The target is a Por secretion system C-terminal sorting domain-containing protein from Chitinophagaceae, possibly just one domain of it: MHPGNIQLTLLNDGLDLLEVAVSKPGDLILKVLDVQGRIAKTIIEKVELGAQQLYLNMTDLNTGNYVLNAFIGGTFIQAIRFIKP

The starting design is a 66-residue minibinder: MSNPDLDYKAIFDKNGKVKKDYDKKNRKGYKRYAKSFGVTDEKEIDRQFDALIENLRKEYLALLKQ

Backbone model:
């Protein structure tokens, strides 16, 4: 059974949109890694079963390439590559 | 307690070693998504997953020192 899906949309206005659909409620943990593999940011959001929209504050990240790694509890859901402008 | 982080005990054993079942399942998932972005170098994909696990281990070990 698939634990969930995420989709990231970068917005130019300070916050970024994360659309989340999960198969069970819990804590969504996002580990944003830089190109050296170091954790540049951790974001923790409570999510309910089903679909929801979250607005992420990643304004403290420098320009560059990142990978957002998403977990529910300890279970990896998905990774998303993005470029922070 | 308002800001729980990852369930590290689902990832690592009491010695800080990644659990075999966790590594197998989650590495497979990671490779699937990397290939969807056009990354086909399996060694690079494995290196990226290893780096993720190592940084999570560092966070876990730091929490144990508290």
């Amino acid at each position: 059974m698939h634990p969930g899906n995420i989709q990231l949309t970068l917005l130019n206005d300070g916050l970024d949109l994360l659309e989340v659909a999960v198969s069970k409620p819990g804590d969504l943990i996002l580990k944003v890694l830089d190109v050296q593999g170091r954790i540049a940011k951790t974001i923790i959001e409570k999510v309910e079963l089903g679909a929801q929209q979250l607005y992420l504050n990643m304004t403290d990240l420098n320009t560059g390439n990142y990978v957002l790694n998403a977990f529910i509890g300890g279970t990896f859901i998905q990774a998303i590559r993005f470029i922070k402008p | 307690m308002s800001n729980p982080d990852l369930d590290y005990k689902a990832i690592f054993d009491k010695n800080g070693k990644v659990k075999k079942d966790y590594d197998k399942k989650n590495r497979k998932g990671y490779k699937r998504y990397a290939k969807s972005f056009g990354v086909t170098d399996e060694k690079e994909i494995d290196r990226q997953f290893d780096a993720l696990i190592e940084n999570l281990r560092k966070e876990y070990l730091a929490l144990l020192k508290q």

The site lies across the target's strands and adjoining loops. It offers hydrophobic side chains, including Ile29, Leu33, Phe71 and Phe76, alongside positively charged Lys31 and Arg81. The binder meets this surface with three helices. Every structure and binding outcome here comes from computation rather than experiment.

If I11T is introduced into the binder's first helix, the predicted verdict is a large loss of binding. Ile11 only grazes the target's Gly74, yet with threonine there the binder has no reliable position on the target. So faint a contact hardly explains the result, and the isoleucine may instead support the binder's own fold. The starting design remains the current lead.

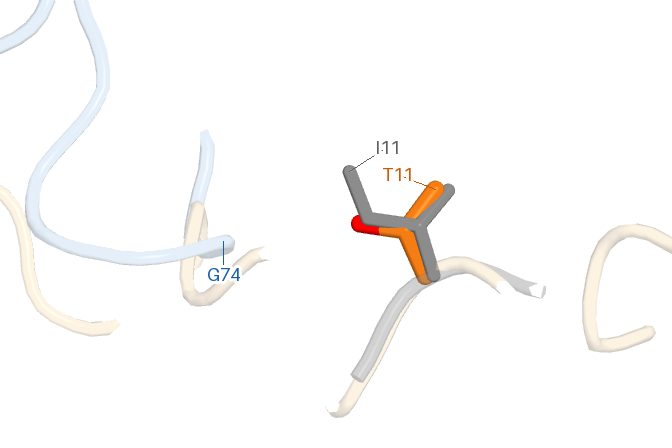
I11T near target Gly74, laid onto the earlier design's pose, with the old side chain gray, the new one orange and target residues blue. Dashes in these pictures mark polar contacts in a single prediction; the text goes by what most predictions agree on, which may be fewer bonds.

E59R in the binder's third helix produces far looser predicted binding than the current lead. Glu59 forms a salt bridge with the target's Lys31 and rests against its Ile39. Arginine reverses the charge, probably turning attraction into repulsion, and no convincing complex emerges.

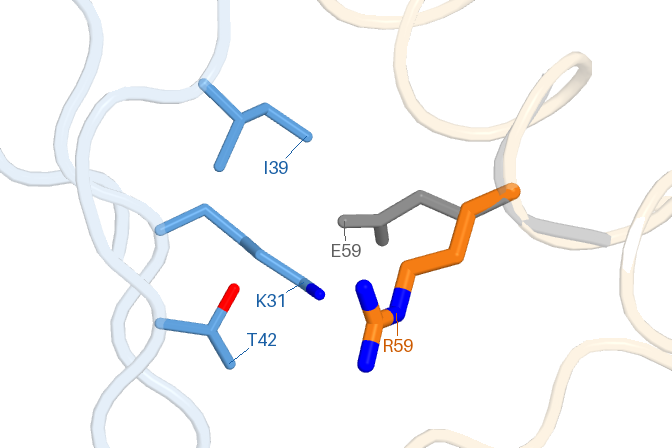
E59R laid onto the earlier pose, with target Lys31, Ile39 and Thr42.

As far as modelled binding goes, D7H is highly detrimental. Asp7, in the binder's first helix, just brushes the target's Gly73 and Gly74. The histidine candidate cannot be placed with confidence, and those light contacts offer little explanation.

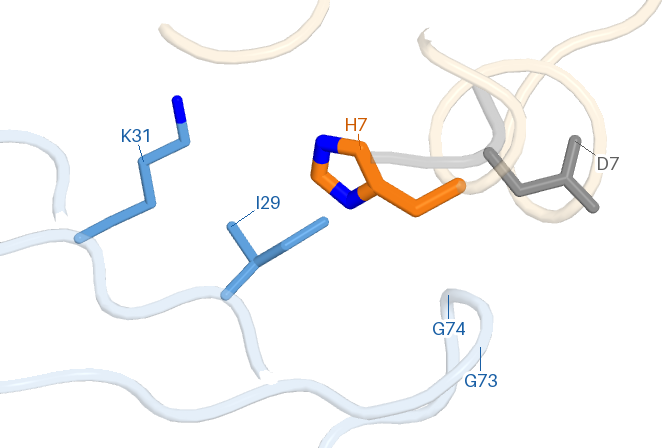
D7H with target Ile29, Lys31, Gly73 and Gly74.

The E59N candidate's computed affinity seems far lower than the current lead's. Asparagine is shorter than glutamate and uncharged, so it cannot keep the salt bridge to the target's Lys31, and the binder's placement becomes uncertain. Together with E59R, this suggests that avoiding repulsion is not enough and that the acidic group itself matters.

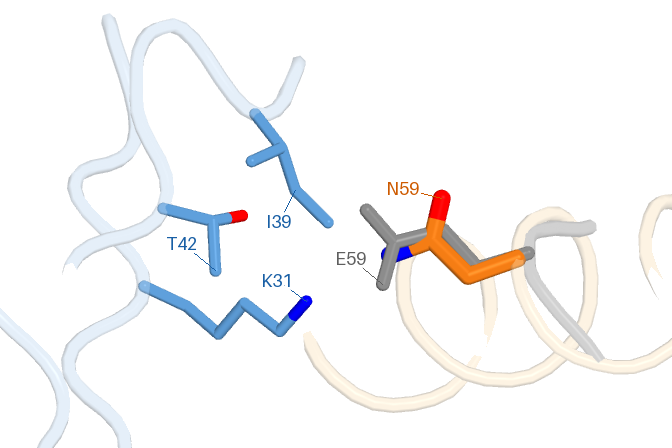
E59N laid onto the earlier pose, with target Lys31, Ile39 and Thr42.

The N26R candidate is expected to bind much less strongly. In the binder's second helix, Asn26 lies against the target's Phe76 and hydrogen bonds to its backbone. Arginine yields no dependable bound arrangement, perhaps because it is too long for a spot so close to the strand.

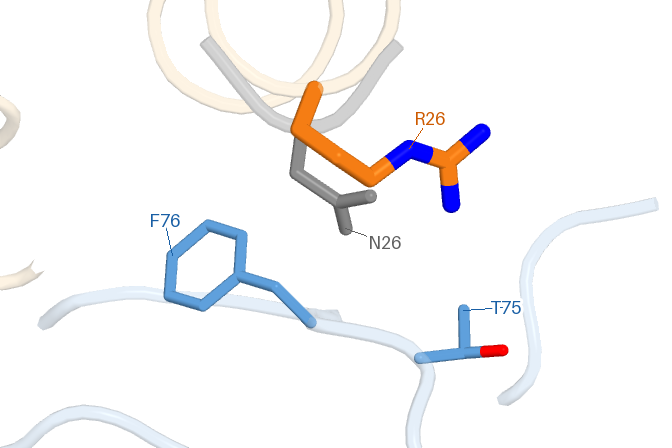
N26R beside target Thr75 and Phe76.

The target is predicted to associate more readily with the D7F candidate than with the current lead. Where aspartate only skimmed a loop, phenylalanine nestles against the target's Ile29, Lys31, Phe71 and Gly74. A large nonpolar ring plausibly suits this patch, since even lysine offers a hydrocarbon stalk beneath its charged tip.

Elsewhere, binder Tyr33 gains contact with target Phe76, while binder Leu6 leaves target Ile29. The binder's Asp5 also gives up its salt bridge to target Lys31 and its contact with target Ile44. The new packing apparently outweighs these losses, and D7F becomes the current lead.

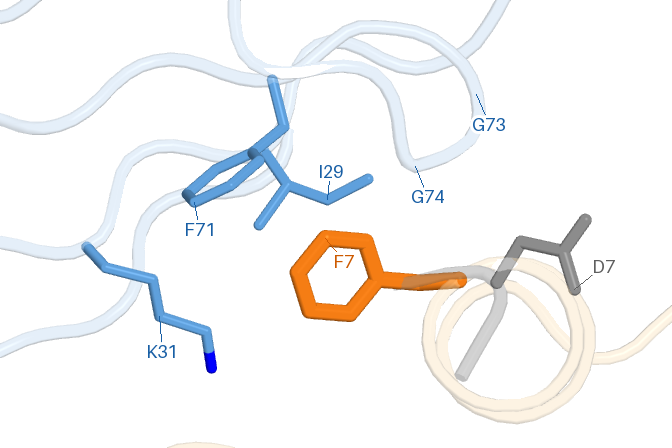
D7F among target Ile29, Lys31, Phe71, Gly73 and Gly74.

If L52Q is introduced, the prediction is severely impaired binding. Leu52, in the binder's third helix, sits against the target's Leu33, Asn69 and Phe71. Glutamine brings a polar amide to this largely greasy surface, where it is probably costly to bury, and the candidate finds no clear way to dock.

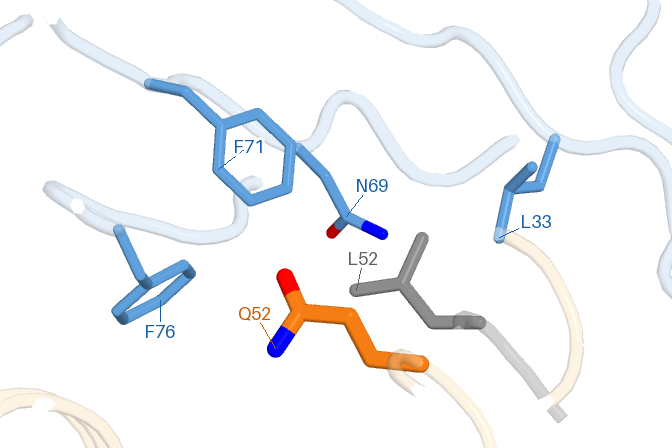
L52Q with target Leu33, Asn69, Phe71 and Phe76.

N26S in the binder, compared with the current lead, produces much tighter predicted binding. Serine still touches the target's Phe76, although asparagine's hydrogen bond to the backbone is gone. New packing appears between binder Ala10 and target Gly74, binder Tyr30 and target Ala79, and binder Phe37 and target Val67. Meanwhile, binder Tyr8 loses a hydrogen bond to target Lys31, and binder Tyr33 loses both its contact with target Phe76 and a hydrogen bond to the backbone of target Ala79.

A smaller side chain may let the helices settle more snugly against the strands, which would also fit the result with bulky arginine. N26S joins D7F in the current lead.

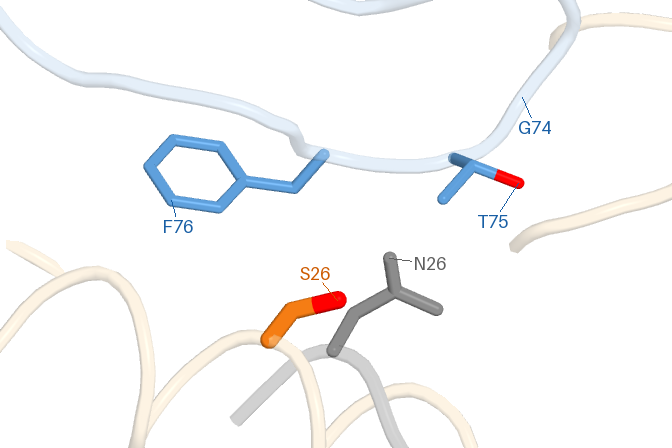
N26S beside target Gly74, Thr75 and Phe76.

For binding the target, L52H is computed to be very harmful. Leucine's fit against the target's Leu33, Asn69 and Phe71 gives way to an unresolved complex. Histidine's flat, polar ring is probably a poor substitute for a branched hydrocarbon.

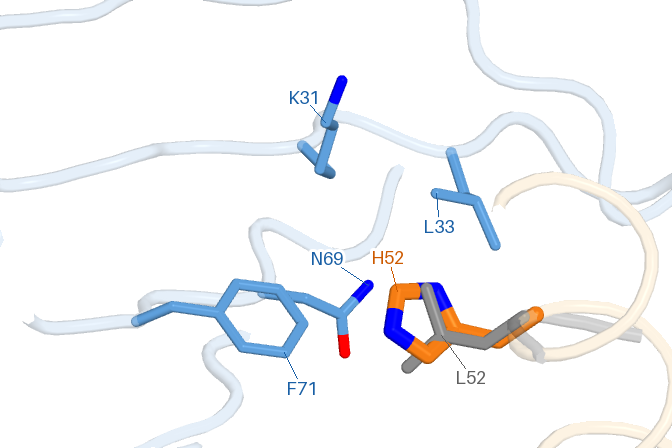
L52H laid onto the earlier pose, with target Lys31, Leu33, Asn69 and Phe71.

The N15D candidate's predicted affinity appears about the same as the current lead's. Position 15 lies in a binder loop, where neither asparagine nor aspartate keeps in contact with the target. Binder Tyr8 regains its hydrogen bond to target Lys31 without evident benefit, and the mutation is not carried forward.

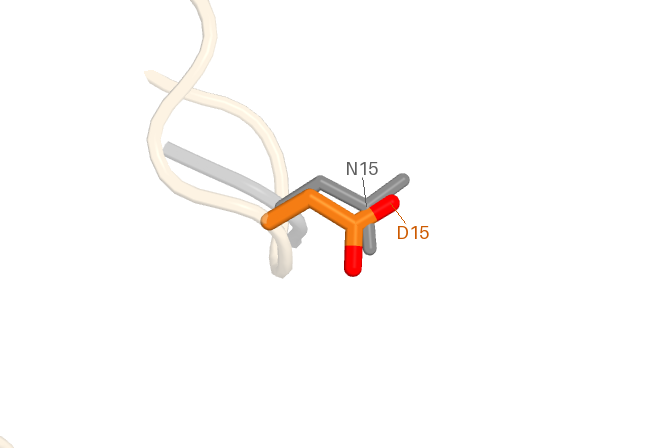
N15D, with no target residue close enough to draw.

The Y8G candidate is predicted to bind far more weakly. The binder's Tyr8 makes only glancing contact with target Lys31 in the current lead, too little to explain why glycine leaves the complex undefined. Glycine is flexible and generally unfavorable in helices, so it may destabilize the helix that presents the binder's Phe7.

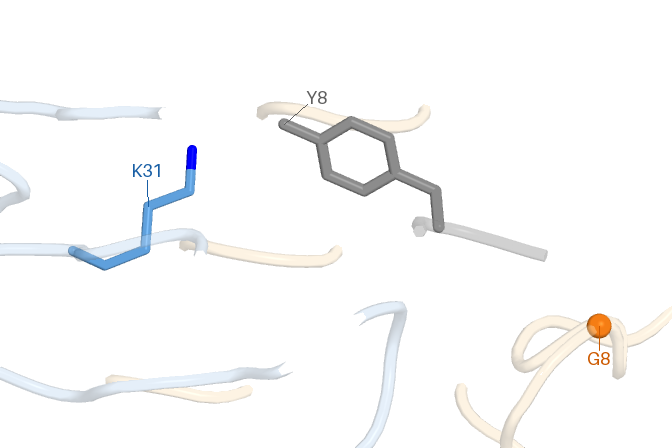
Y8G laid onto the earlier pose, near target Lys31.

The target is expected to associate much less readily with the F7V candidate than with the current lead. Valine is hydrophobic, but probably too short to span the target's Ile29, Lys31, Phe71 and Gly74 as phenylalanine does. No trustworthy placement results, which suggests that size and shape count here as well as greasiness.

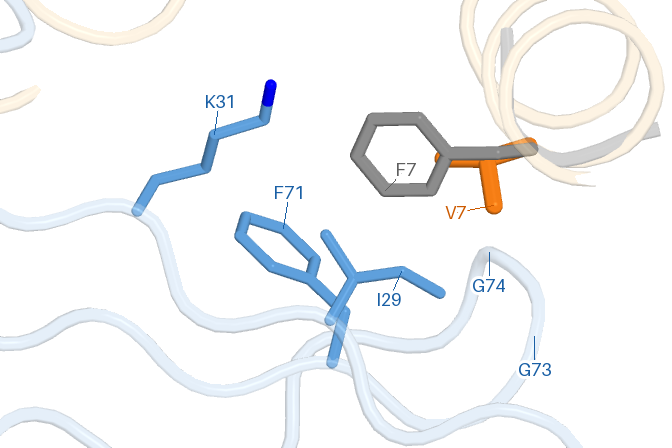
F7V laid onto the earlier pose, with target Ile29, Lys31, Phe71, Gly73 and Gly74.

If L52S is introduced, the computed verdict is a steep drop in binding. Small, polar serine is unlikely to cover the target's Leu33, Asn69 and Phe71, and the binder has no settled position. Glutamine, histidine and serine differ in shape but are all more polar than leucine, pointing to a need for hydrophobic packing here.

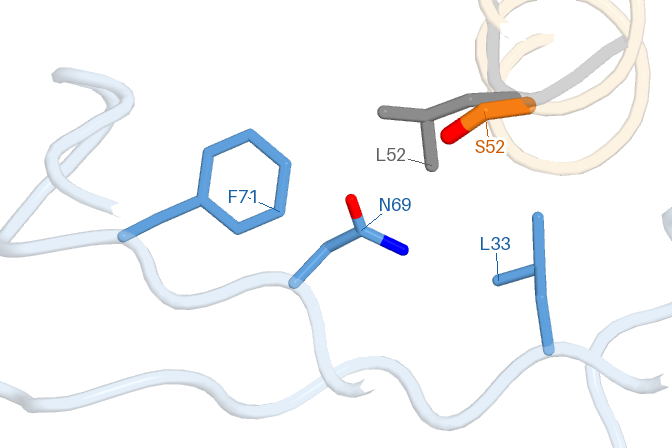
L52S laid onto the earlier pose, with target Leu33, Asn69 and Phe71.

Y30L in the binder's second helix gives far looser modelled binding than the current lead. Tyr30 lies against the target's Phe76 and Ala79, whereas the leucine candidate has no well-defined interface. Leucine presumably lacks the reach and broad aromatic face that this surface favors.

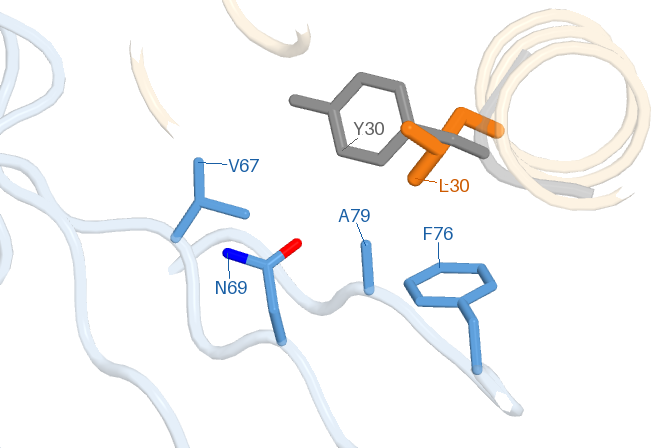
Y30L laid onto the earlier pose, with target Val67, Asn69, Phe76 and Ala79.

As far as predicted binding goes, F7E is strongly detrimental. Glutamate could in principle pair with the target's Lys31, but it replaces a ring that also covers the target's Ile29, Phe71 and Gly74, and no credible complex is found. A charge seems a poor trade for that nonpolar contact.

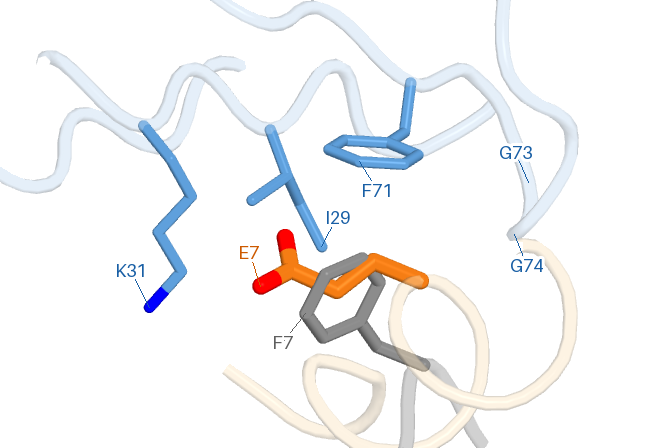
F7E among target Ile29, Lys31, Phe71, Gly73 and Gly74.

The D5R candidate's computed affinity comes out higher than the current lead's. Asp5, in the binder's first helix, lost its salt bridge when D7F arrived, and arginine makes no lasting target contact either. Binder Tyr8 recovers its hydrogen bond to target Lys31, but it also did so with N15D, to no advantage. The contacts therefore leave the gain unexplained, though an indirect effect of charge on the helix is possible. D5R is added to the current lead.

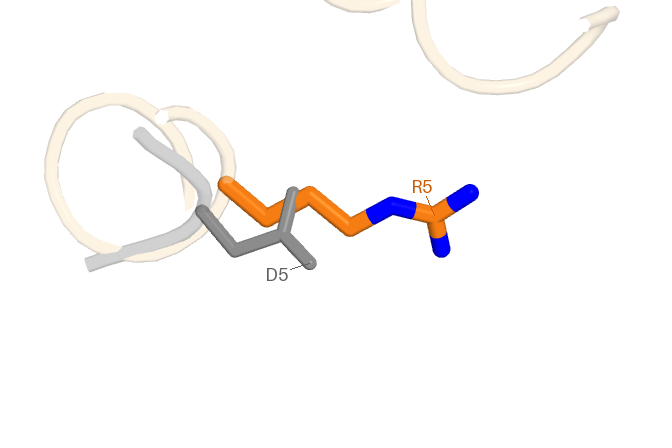
D5R, with no target residue close enough to draw.

The Y33L candidate is predicted to bind much less strongly. Leucine, in the binder's second helix, keeps tyrosine's contacts with the target's Gln78 and Ala79. Hydrogen bonds even appear from binder Tyr30 to target Asn69 and from binder Gln48 to target Arg81. However, the binder's Phe37, one helical turn along, loses its packing against the target's Val67, Ala79 and Ile80. Tyr33 may help hold that ring in place, and the mutation is set aside.

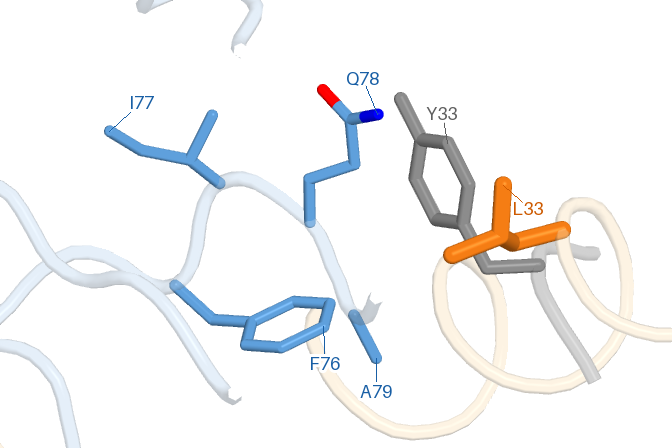
Y33L beside target Phe76, Ile77, Gln78 and Ala79.

The best design overall carries D5R, D7F and N26S, with a confidently modelled interface and far better predicted binding than the start: MSNPRLFYKAIFDKNGKVKKDYDKKSRKGYKRYAKSFGVTDEKEIDRQFDALIENLRKEYLALLKQ

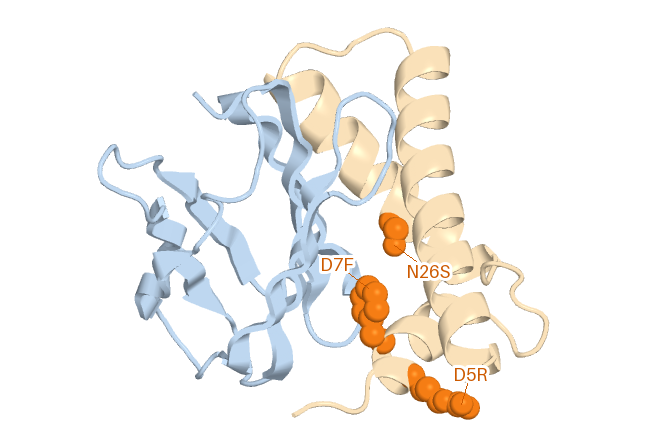
The whole final complex, with the target pale blue, the binder pale orange and the side chains changed by D5R, D7F and N26S as orange spheres.

For this target, the predictions favor broad nonpolar coverage of the strands. Binder position 7 does best with phenylalanine over the target's Ile29, Lys31 and Phe71, and binder position 52 with leucine against the target's Leu33 and Phe71. The binder's aromatic Tyr30, Tyr33 and Phe37 cover the target's stretch from Phe76 to Arg81, and leucine replaces neither tyrosine well. Beside them, position 26 favors small serine, even at the price of a hydrogen bond.

Around that packing, the predictions favor acidic Glu59 on the binder opposite the target's Lys31. Binder Tyr22 and Asn55 hydrogen bond to the target's backbone at Gly74 and Gly37 respectively, though no mutation tests them. In the binder's first helix, Arg5, Tyr8 and Ile11 are preferred over the alternatives tried, possibly for indirect reasons. The binder changes to avoid are polar or undersized residues at 7 and 52, a long, charged side chain at 26, loss of the negative charge at 59, and glycine at 8.